# Mutating a nanobody against Protein GVQW3-like

The target is Protein GVQW3-like from Ecdysozoa, possibly a single domain of it.

Target sequence: MDKIEHRAVIKYLNLKGLTPKAIHEDMSATLGESAPSYATVKNWVAEFKRGRETIQDEARSGRPSTAPLINSKKKL

Starting nanobody (VHH), numbered sequentially along the chain: QVQLQESGGGLVQPGGSLRLSCAASGRTSIVLSIGWFRQAPGKGREFVASIFLPLGRADYTDSVKGRFTISRDNAKNTMYLQMNNLKPEDTATYYCARSTGLRSRLSESSVDHWGQGTQVTVSS

In silico complex, binder last:
Amino acid sequence: MDKIEHRAVIKYLNLKGLTPKAIHEDMSATLGESAPSYATVKNWVAEFKRGRETIQDEARSGRPSTAPLINSKKKL
Amino acid sequence: QVQLQESGGGLVQPGGSLRLSCAASGRTSIVLSIGWFRQAPGKGREFVASIFLPLGRADYTDSVKGRFTISRDNAKNTMYLQMNNLKPEDTATYYCARSTGLRSRLSESSVDHWGQGTQVTVSS
Repeated sequence: MDKIEHRAVIKYLNLKGLTPKAIHEDMSATLGESAPSYATVKNWVAEFKRGRETIQDEARSGRPSTAPLINSKKKL
Repeated sequence: QVQLQESGGGLVQPGGSLRLSCAASGRTSIVLSIGWFRQAPGKGREFVASIFLPLGRADYTDSVKGRFTISRDNAKNTMYLQMNNLKPEDTATYYCARSTGLRSRLSESSVDHWGQGTQVTVSS
């Protein structure tokens, strides 16, 4: 299952009302080592809750090497 | 705990159309794929069509592309297979299927629940 399919599943389960924790647990139980990390699930749920509707990568920038907003924030 | 019930099968002439329905009842768990398989006499069960629900992506076996359309009605918890331009080789028992598995394509081994089957006979 590729990254776009992971994002589609995260979006789908978020719409069904699962928490990020429940989504990650369900995906981990099914996909094992191929599952997205909890941080990835949490970030995508946050994006969808802020109104993001797309699951594709942004226009060739924003390749997630380190999820910069999360790793570098000092204070929100 | 989930029950799947097919309907809409029957006898038609070549070139005819049928619409199969699959109603799901019972406790719903989160389902990721729904689809149709078929089994002709003396053959194994083969994939026909599916929907990967998170993307709404429909997939079809090559021999039915352009003739069959899979769809769903979430409000009725029902899946459909519209079969047009039917051919004698489409004669089979048709089974609806669902899976909770996260796979790129629905396969027989990934199906968690099967319907009872409905007969489709295309005779010239």

All structures, and all gains or losses in binding, are computed rather than measured.

## Arg57Pro

The first mutant carries Arg57Pro in CDR2 and scores below the starting nanobody. Arg57 forms a salt bridge with target Glu5, whereas the proline mutant cannot be placed reliably on the target. Proline removes the positive charge and restricts the backbone, and either change could be responsible. The starting sequence remains the working design.

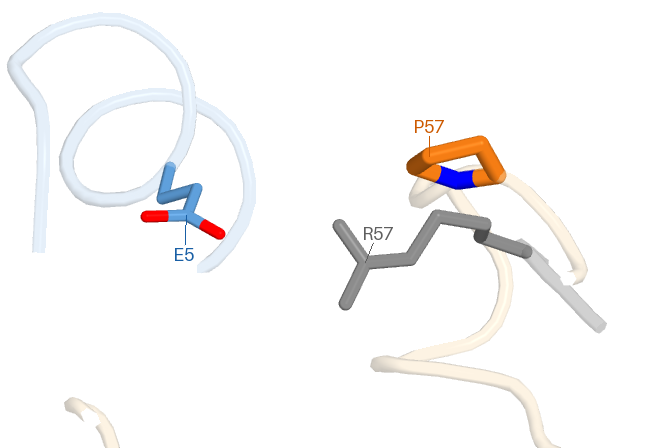
Arg57Pro beside target Glu5, with the old side chain in gray, the new one in orange and the target residue in blue. Throughout, dashed lines are the polar contacts of just the one model drawn; only those that persist from model to model count as bonds in the text.

## Val31Ile, Thr100Ser and Leu102Ser

Val31Ile in CDR1, combined with Thr100Ser and Leu102Ser in CDR3, has a positive predicted effect. Leu102 lies against target Met1, Val9, Met27, Thr30 and Leu31. Serine gives up Met1 and Val9 but hydrogen-bonds to target Asp26 and, through the backbone, to Thr30. Elsewhere, binder Phe52 meets target Val9, and binder Ser104 hydrogen-bonds to target Glu5.

Position 31 loses its backbone hydrogen bond to target Tyr12, and position 100 shifts a faint contact from target Thr30 to Asp26. A small polar residue at 102 may let the loops settle better, although no mutation is isolated here. All three enter the working design.

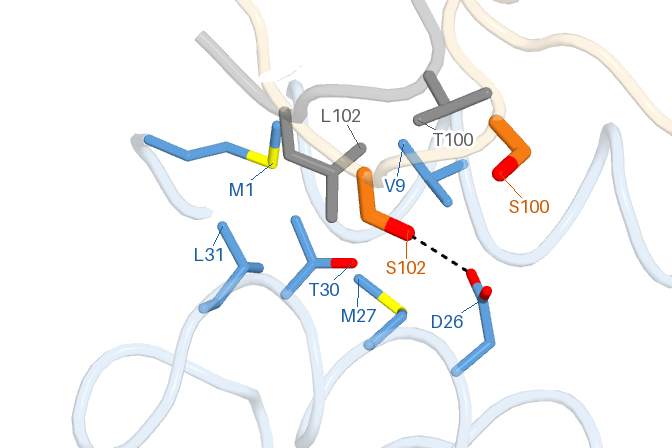
Leu102Ser and Thr100Ser with target Met1, Val9, Asp26, Met27, Thr30 and Leu31.

## Gly56Ser

Gly56Ser in CDR2 is expected to help. Neither residue makes lasting contact with the target, so the benefit is probably indirect, perhaps through a less flexible loop. Binder Ile30 now reaches target Asp26, binder Leu32 reaches target Val9, and binder Ser102 adds a backbone hydrogen bond to Asp26. In exchange, Ser102 loses its packing against target Leu31, and binder Ser104 its hydrogen bond to target Glu5. The mutation is kept.

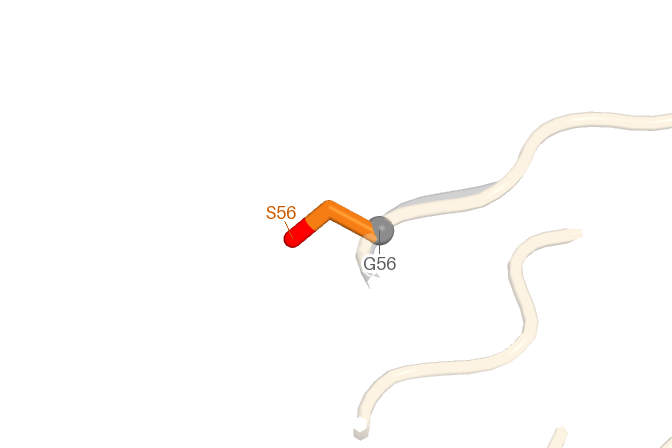
Gly56Ser, with no target residue near enough to be drawn.

## Pro54Leu and Gly101Tyr

With Pro54Leu in CDR2 and Gly101Tyr in CDR3, the mutant scores far below the working design. Pro54 rests on the target's helical Ala8, Val9 and Tyr12, while Gly101 grazes target Asp26 and Thr30. The mutant yields no dependable complex. Proline and glycine both have unusual backbone preferences, so replacing either could reshape a loop. Both are retained.

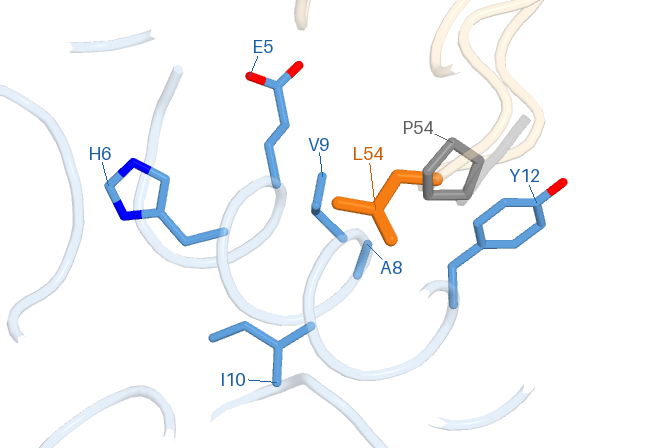
Pro54Leu laid onto the earlier design's pose, near target Ala8, Val9 and Tyr12.

## Ile30Thr

The predicted effect of Ile30Thr in CDR1 is strongly negative. Isoleucine spans target Leu13, Leu18 and Asp26, but threonine holds only Leu13, and binder Ser102 loses its backbone hydrogen bond to Asp26. The shorter, more polar side chain appears to cover this leucine patch poorly, and Ile30 stays.

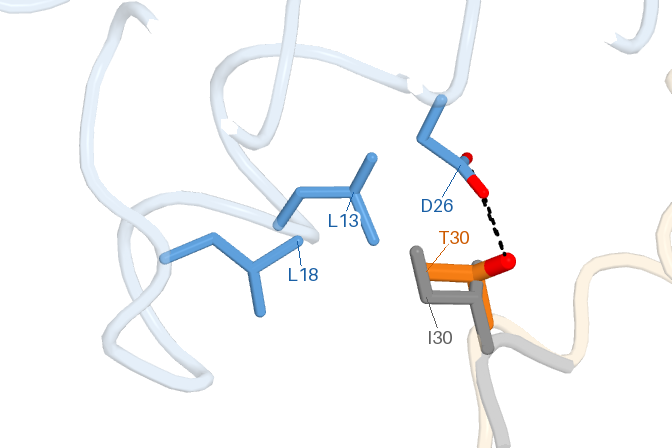
Ile30Thr with target Leu13, Leu18 and Asp26.

## Phe52Met, Arg57Ser and Gly101Ala

Phe52Met and Arg57Ser in CDR2, together with Gly101Ala in CDR3, are expected to hurt badly. In the working design, Phe52 lies against target Glu5 and Val9, Arg57 pairs with Glu5, and Gly101 skims target Asp26 and Thr30. No trustworthy placement emerges for the mutant, which is discarded. It removes both a ring and a charge next to Glu5, but their costs cannot be separated from that of the added methyl group at 101.

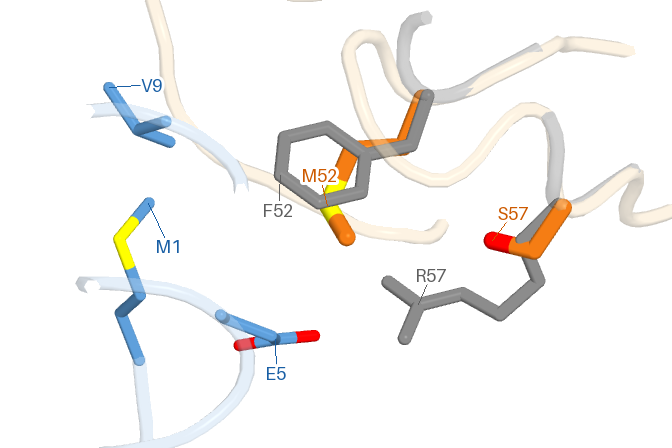
Phe52Met and Arg57Ser overlaid on the earlier pose, with target Met1, Glu5 and Val9.

## Phe52Gly, Leu53Val and Gly101His

Combining Phe52Gly and Leu53Val in CDR2 with Gly101His in CDR3 puts the mutant far below the working design. Its position on the target is uncertain, so only the old contacts offer clues. Glycine deletes the ring that covers target Glu5 and Val9, valine shortens the side chain that meets target Tyr12, and histidine adds bulk near target Asp26 and Thr30. Any of these could contribute, and none is kept.

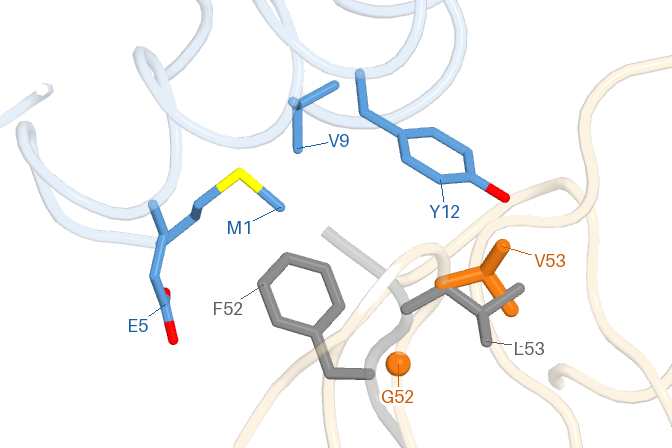
Phe52Gly and Leu53Val overlaid on the earlier pose, with target Met1, Glu5, Val9 and Tyr12.

## Ser102Arg

Ser102Arg in CDR3 has a large negative predicted effect. Arginine forms a salt bridge with target Asp26 and leans on target Val9, Thr30 and Leu31. However, serine's hydrogen bonds to Asp26 and Thr30 disappear, along with its contact with target Met27, and binder Ile30 draws away from Asp26. A new charge pair apparently cannot make up for the fit of a small residue, so Ser102 remains.

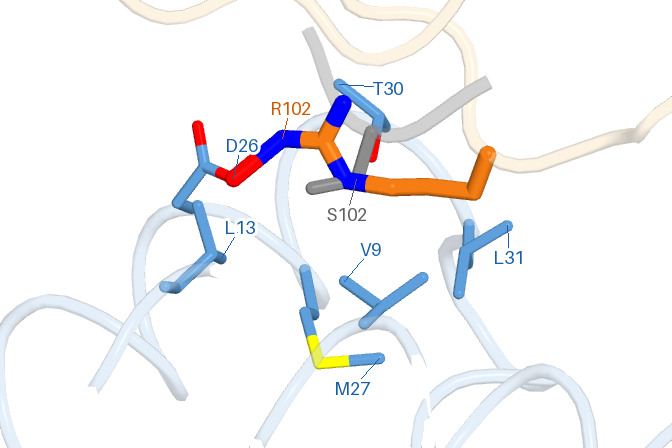
Ser102Arg among target Val9, Leu13, Asp26, Met27, Thr30 and Leu31.

## Leu55Phe, Ser102Phe and Ser109Gly

A mutant with Leu55Phe in CDR2 and Ser102Phe and Ser109Gly in CDR3 scores far below the working design. Leu55 normally contacts target Ala8, Ser102 hydrogen-bonds to target Asp26 and Thr30, and Ser109 has no stable partner on the target. The new rings may crowd the interface, and glycine may loosen CDR3, but the modelled complex is too uncertain to tell. All three are dropped.

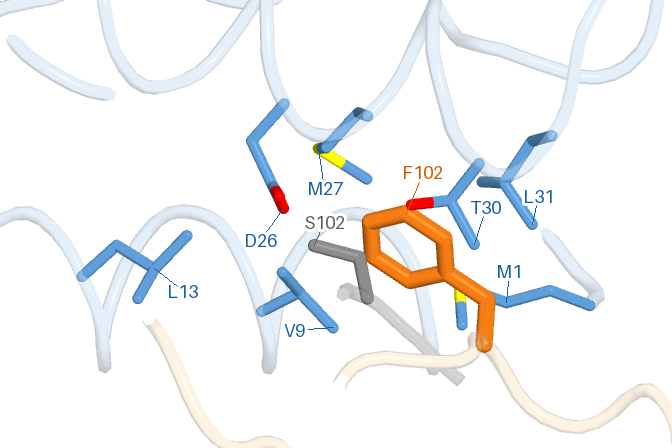
Ser102Phe superimposed on the earlier pose, near target Val9, Asp26, Met27 and Thr30.

## Leu32Ile and Ser104Ile

Leu32Ile in CDR1 and Ser104Ile in CDR3 are together expected to hurt considerably. Position 32 keeps target Tyr12 but loses Val9, while position 104 turns light contacts with target Met1 and Glu5 into firmer packing. Binder Ile30 trades target Asp26 for Tyr12 and Lys16, binder Ile31 gains a backbone hydrogen bond to Tyr12, and binder Phe52 loses Glu5. This mixture of gains and losses does not readily explain so large a drop. The working design is unchanged.

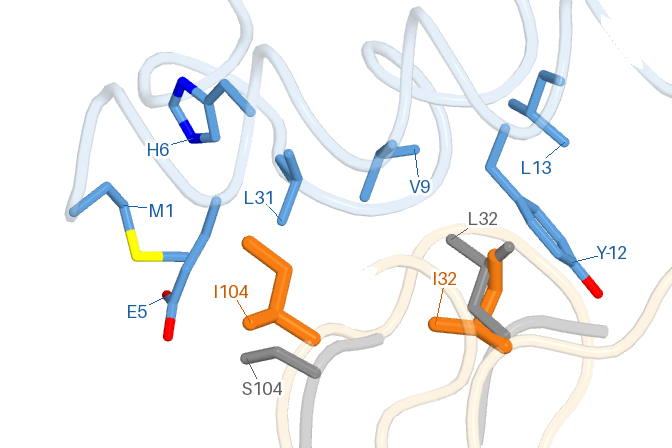
Leu32Ile and Ser104Ile with target residues including Met1, Glu5, Val9 and Tyr12.

## Ile31Leu, Leu53Gly and Ser102Ile

Ile31Leu, Leu53Gly and Ser102Ile alter one residue in each CDR, with a strongly negative predicted effect. Ile31 only brushes target Tyr12, but Leu53 sits firmly against it, and glycine has no side chain to do the same. Isoleucine at 102 lacks the hydroxyl that suits target Asp26. Both losses are plausible causes, though there is no reliable structure in which to check them. The mutant is set aside.

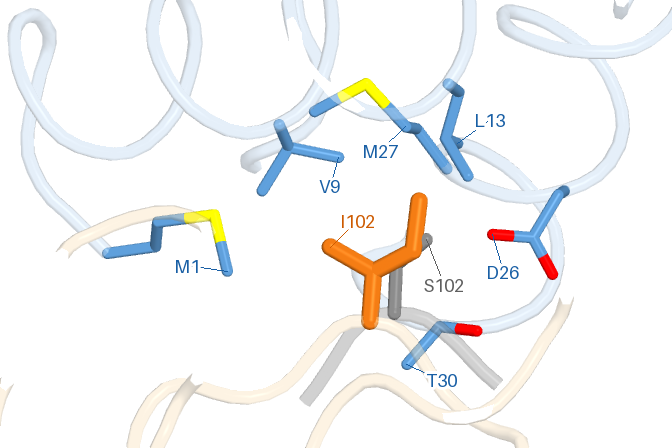
Ser102Ile laid onto the earlier pose, near target Val9, Asp26, Met27 and Thr30.

## Leu32Phe and Ser33Asn

The CDR1 pair Leu32Phe and Ser33Asn scores above the working design. Phenylalanine keeps leucine's contacts with target Val9 and Tyr12 and extends to Leu13, while position 33 has no persistent target contact before or after. Binder Ile30 moves from target Leu18 and Asp26 to Tyr12 and Lys16, and binder Ile31 gains a backbone hydrogen bond to Tyr12. Binder Ser102 loses its backbone bond to Asp26 and is left with only light contacts.

Fuller coverage of the hydrophobic helix face by the ring is a reasonable explanation, although Asn33 may contribute indirectly. Both mutations join the working design.

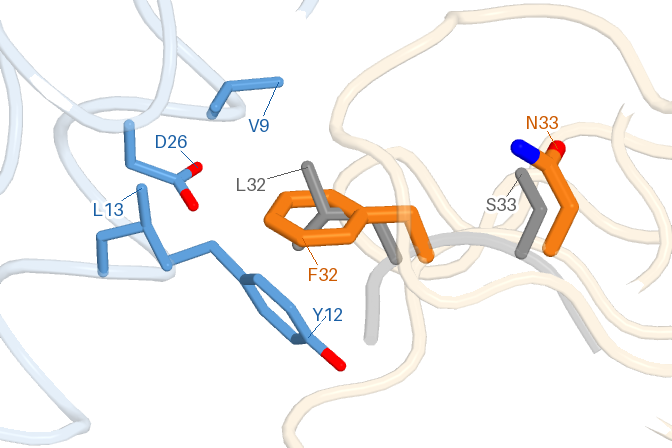
Leu32Phe and Ser33Asn with target Val9, Tyr12, Leu13 and Asp26.

## Phe52Ile and Leu55Tyr

For Phe52Ile with Leu55Tyr, both in CDR2, the prediction is sharply negative. The mutant finds no well-defined position on the target. Branched isoleucine may fail to reproduce the flat ring's fit against target Glu5 and Val9, or tyrosine may be too large where leucine meets target Ala8. Neither is carried forward.

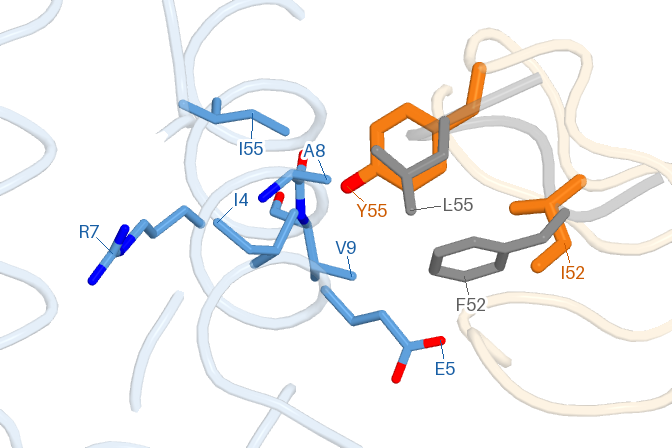
Leu55Tyr and Phe52Ile overlaid on the earlier pose, near target Glu5, Ala8 and Val9.

## Ser104Arg

Ser104Arg in CDR3 is expected to hurt a great deal. In the current working design, Ser104 nestles against target Met1 and Glu5 and hydrogen-bonds to Glu5. Arginine keeps both neighbors and forms a salt bridge with Glu5. Binder Ile30 regains target Leu18, but binder Phe52 loses target Val9. Accommodating the long side chain may cost more in nearby packing than the charge pair returns, and serine is retained.

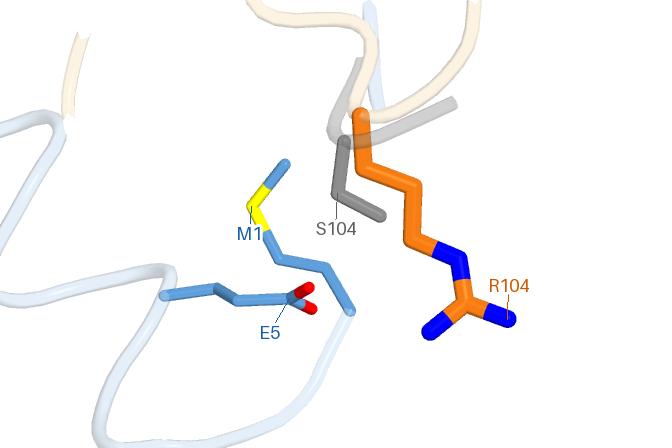
Ser104Arg beside target Met1 and Glu5.

## Ser102Phe and Ser104Ile

The CDR3 mutant carrying Ser102Phe and Ser104Ile falls far below the working design. Ser102 lightly borders target Met1, Val9, Asp26, Met27, Thr30 and Leu31, and Ser104 offers a hydroxyl to target Glu5. With larger, nonpolar residues at both sites, no convincing complex is predicted. Crowding or lost polarity could account for this, and the pair is rejected.

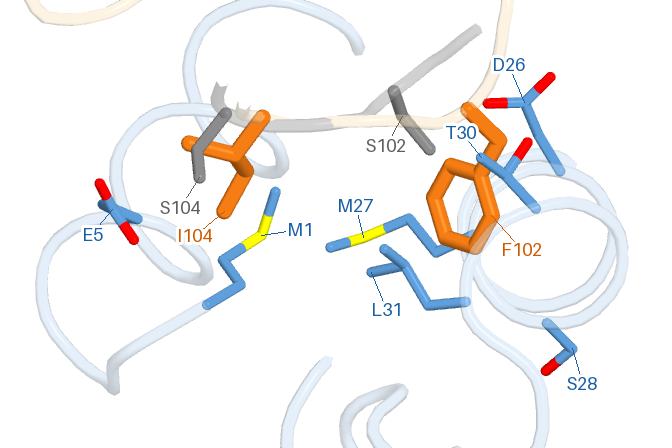
Ser102Phe and Ser104Ile superimposed on the earlier pose, near target Met1, Glu5, Asp26 and Thr30.

## Ser102Phe and Ser104Gly

Pairing Ser102Phe with Ser104Gly also has a strongly negative predicted effect. Phe102 presses against target Val9 and Leu31, while Gly104 loses serine's hold on target Met1 and Glu5. The nanobody shifts, separating its Ile30, Phe52 and Arg103 from target Lys16, Val9 and Thr30, respectively. Bulk at 104 cannot be the cause here, which leaves the ring at 102, the missing serine, or both. Neither mutation is adopted.

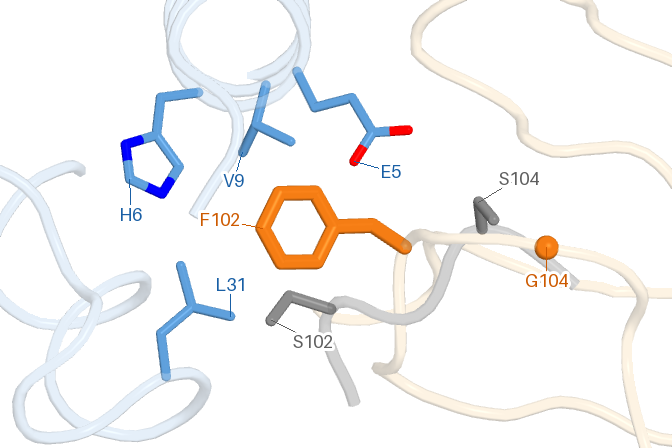
Ser102Phe and Ser104Gly, with the old binder laid onto the new pose, beside target Glu5, His6, Val9 and Leu31.

## Arg103Leu

Arg103Leu in CDR3 scores far below the working design. Arginine rests on target Thr30, and leucine adds target Val9 and Leu31. Meanwhile, binder Phe52 loses Val9, and binder Ser104 loses its packing against target Glu5. Leucine seems to compete for surface that another loop already covers, so Arg103 stays.

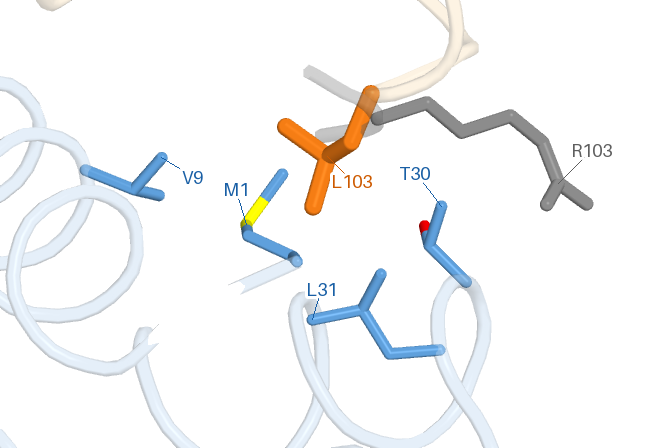
Arg103Leu with target Met1, Val9, Thr30 and Leu31.

## Ser102Phe

On its own, Ser102Phe is expected to hurt severely. The ring replaces serine's glancing contacts with close packing against target Met1, Val9, Thr30 and Leu31. Yet binder Phe32 and Phe52 both lose Val9, and binder Arg103 loses Thr30. This mutation is therefore enough for a large predicted loss, probably because it displaces its neighbors, and it is not kept.

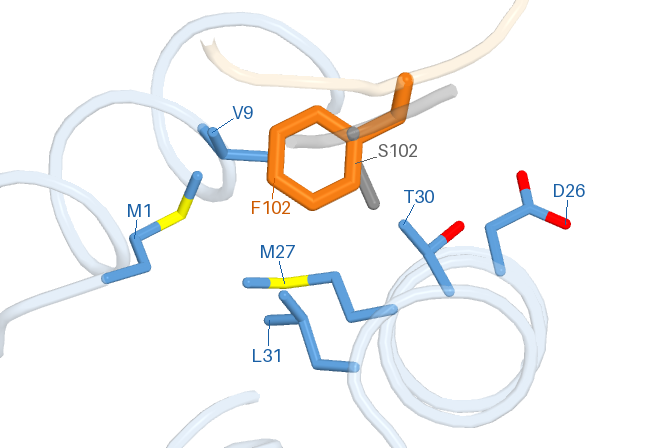
Ser102Phe among target Met1, Val9, Asp26, Met27, Thr30 and Leu31.

## The resulting design

The best design overall carries Val31Ile, Leu32Phe, Ser33Asn, Gly56Ser, Thr100Ser and Leu102Ser. It scores far above the starting nanobody, and its interface is predicted with confidence.

Final sequence: QVQLQESGGGLVQPGGSLRLSCAASGRTSIIFNIGWFRQAPGKGREFVASIFLPLSRADYTDSVKGRFTISRDNAKNTMYLQMNNLKPEDTATYYCARSSGSRSRLSESSVDHWGQGTQVTVSS

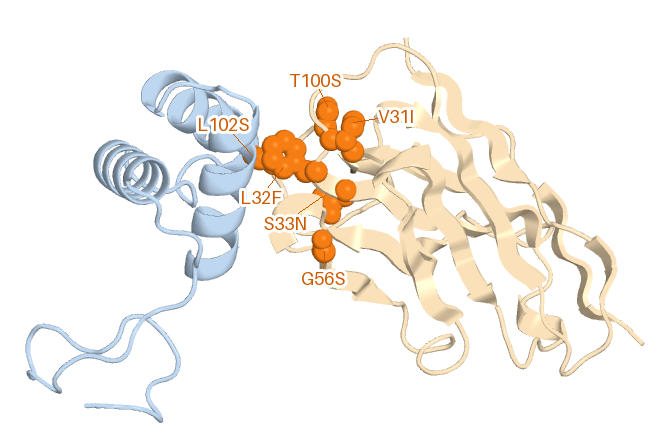
The whole final complex, with the target in pale blue, the binder in pale orange and side chains that differ from the start as orange spheres.

## What this target wants from a binder

The predictions favor hydrophobic coverage of the target's helical face around Ala8, Val9, Tyr12 and Leu13. In CDR1, Ile30 covers target Tyr12, Leu13 and Lys16, Phe32 covers target Val9, Tyr12 and Leu13, and Ile31 makes a backbone hydrogen bond to Tyr12. In CDR2, the favored set is an aromatic Phe52 against target Glu5 and Val9, followed by nonpolar Leu53, Pro54 and Leu55 across target Ala8, Val9 and Tyr12. These CDR2 residues are changed only in combinations, so their individual requirements are less certain.

Target Glu5 is best served in the models by a salt bridge from binder Arg57 and a hydrogen bond from the small Ser104. The predictions also prefer binder Arg103 against target Thr30, and a small serine at 102, where every larger replacement belongs to a lower-scoring mutant. Binder Ser56 is favored even without a steady contact.

The predictions argue against a shorter, polar residue at binder position 30, proline at 57, leucine at 103 and bulk at 102 or 104. In CDR3, a new salt bridge or hydrophobic contact tends to come with a predicted loss when it disturbs existing packing, especially that of binder Phe52 against target Val9.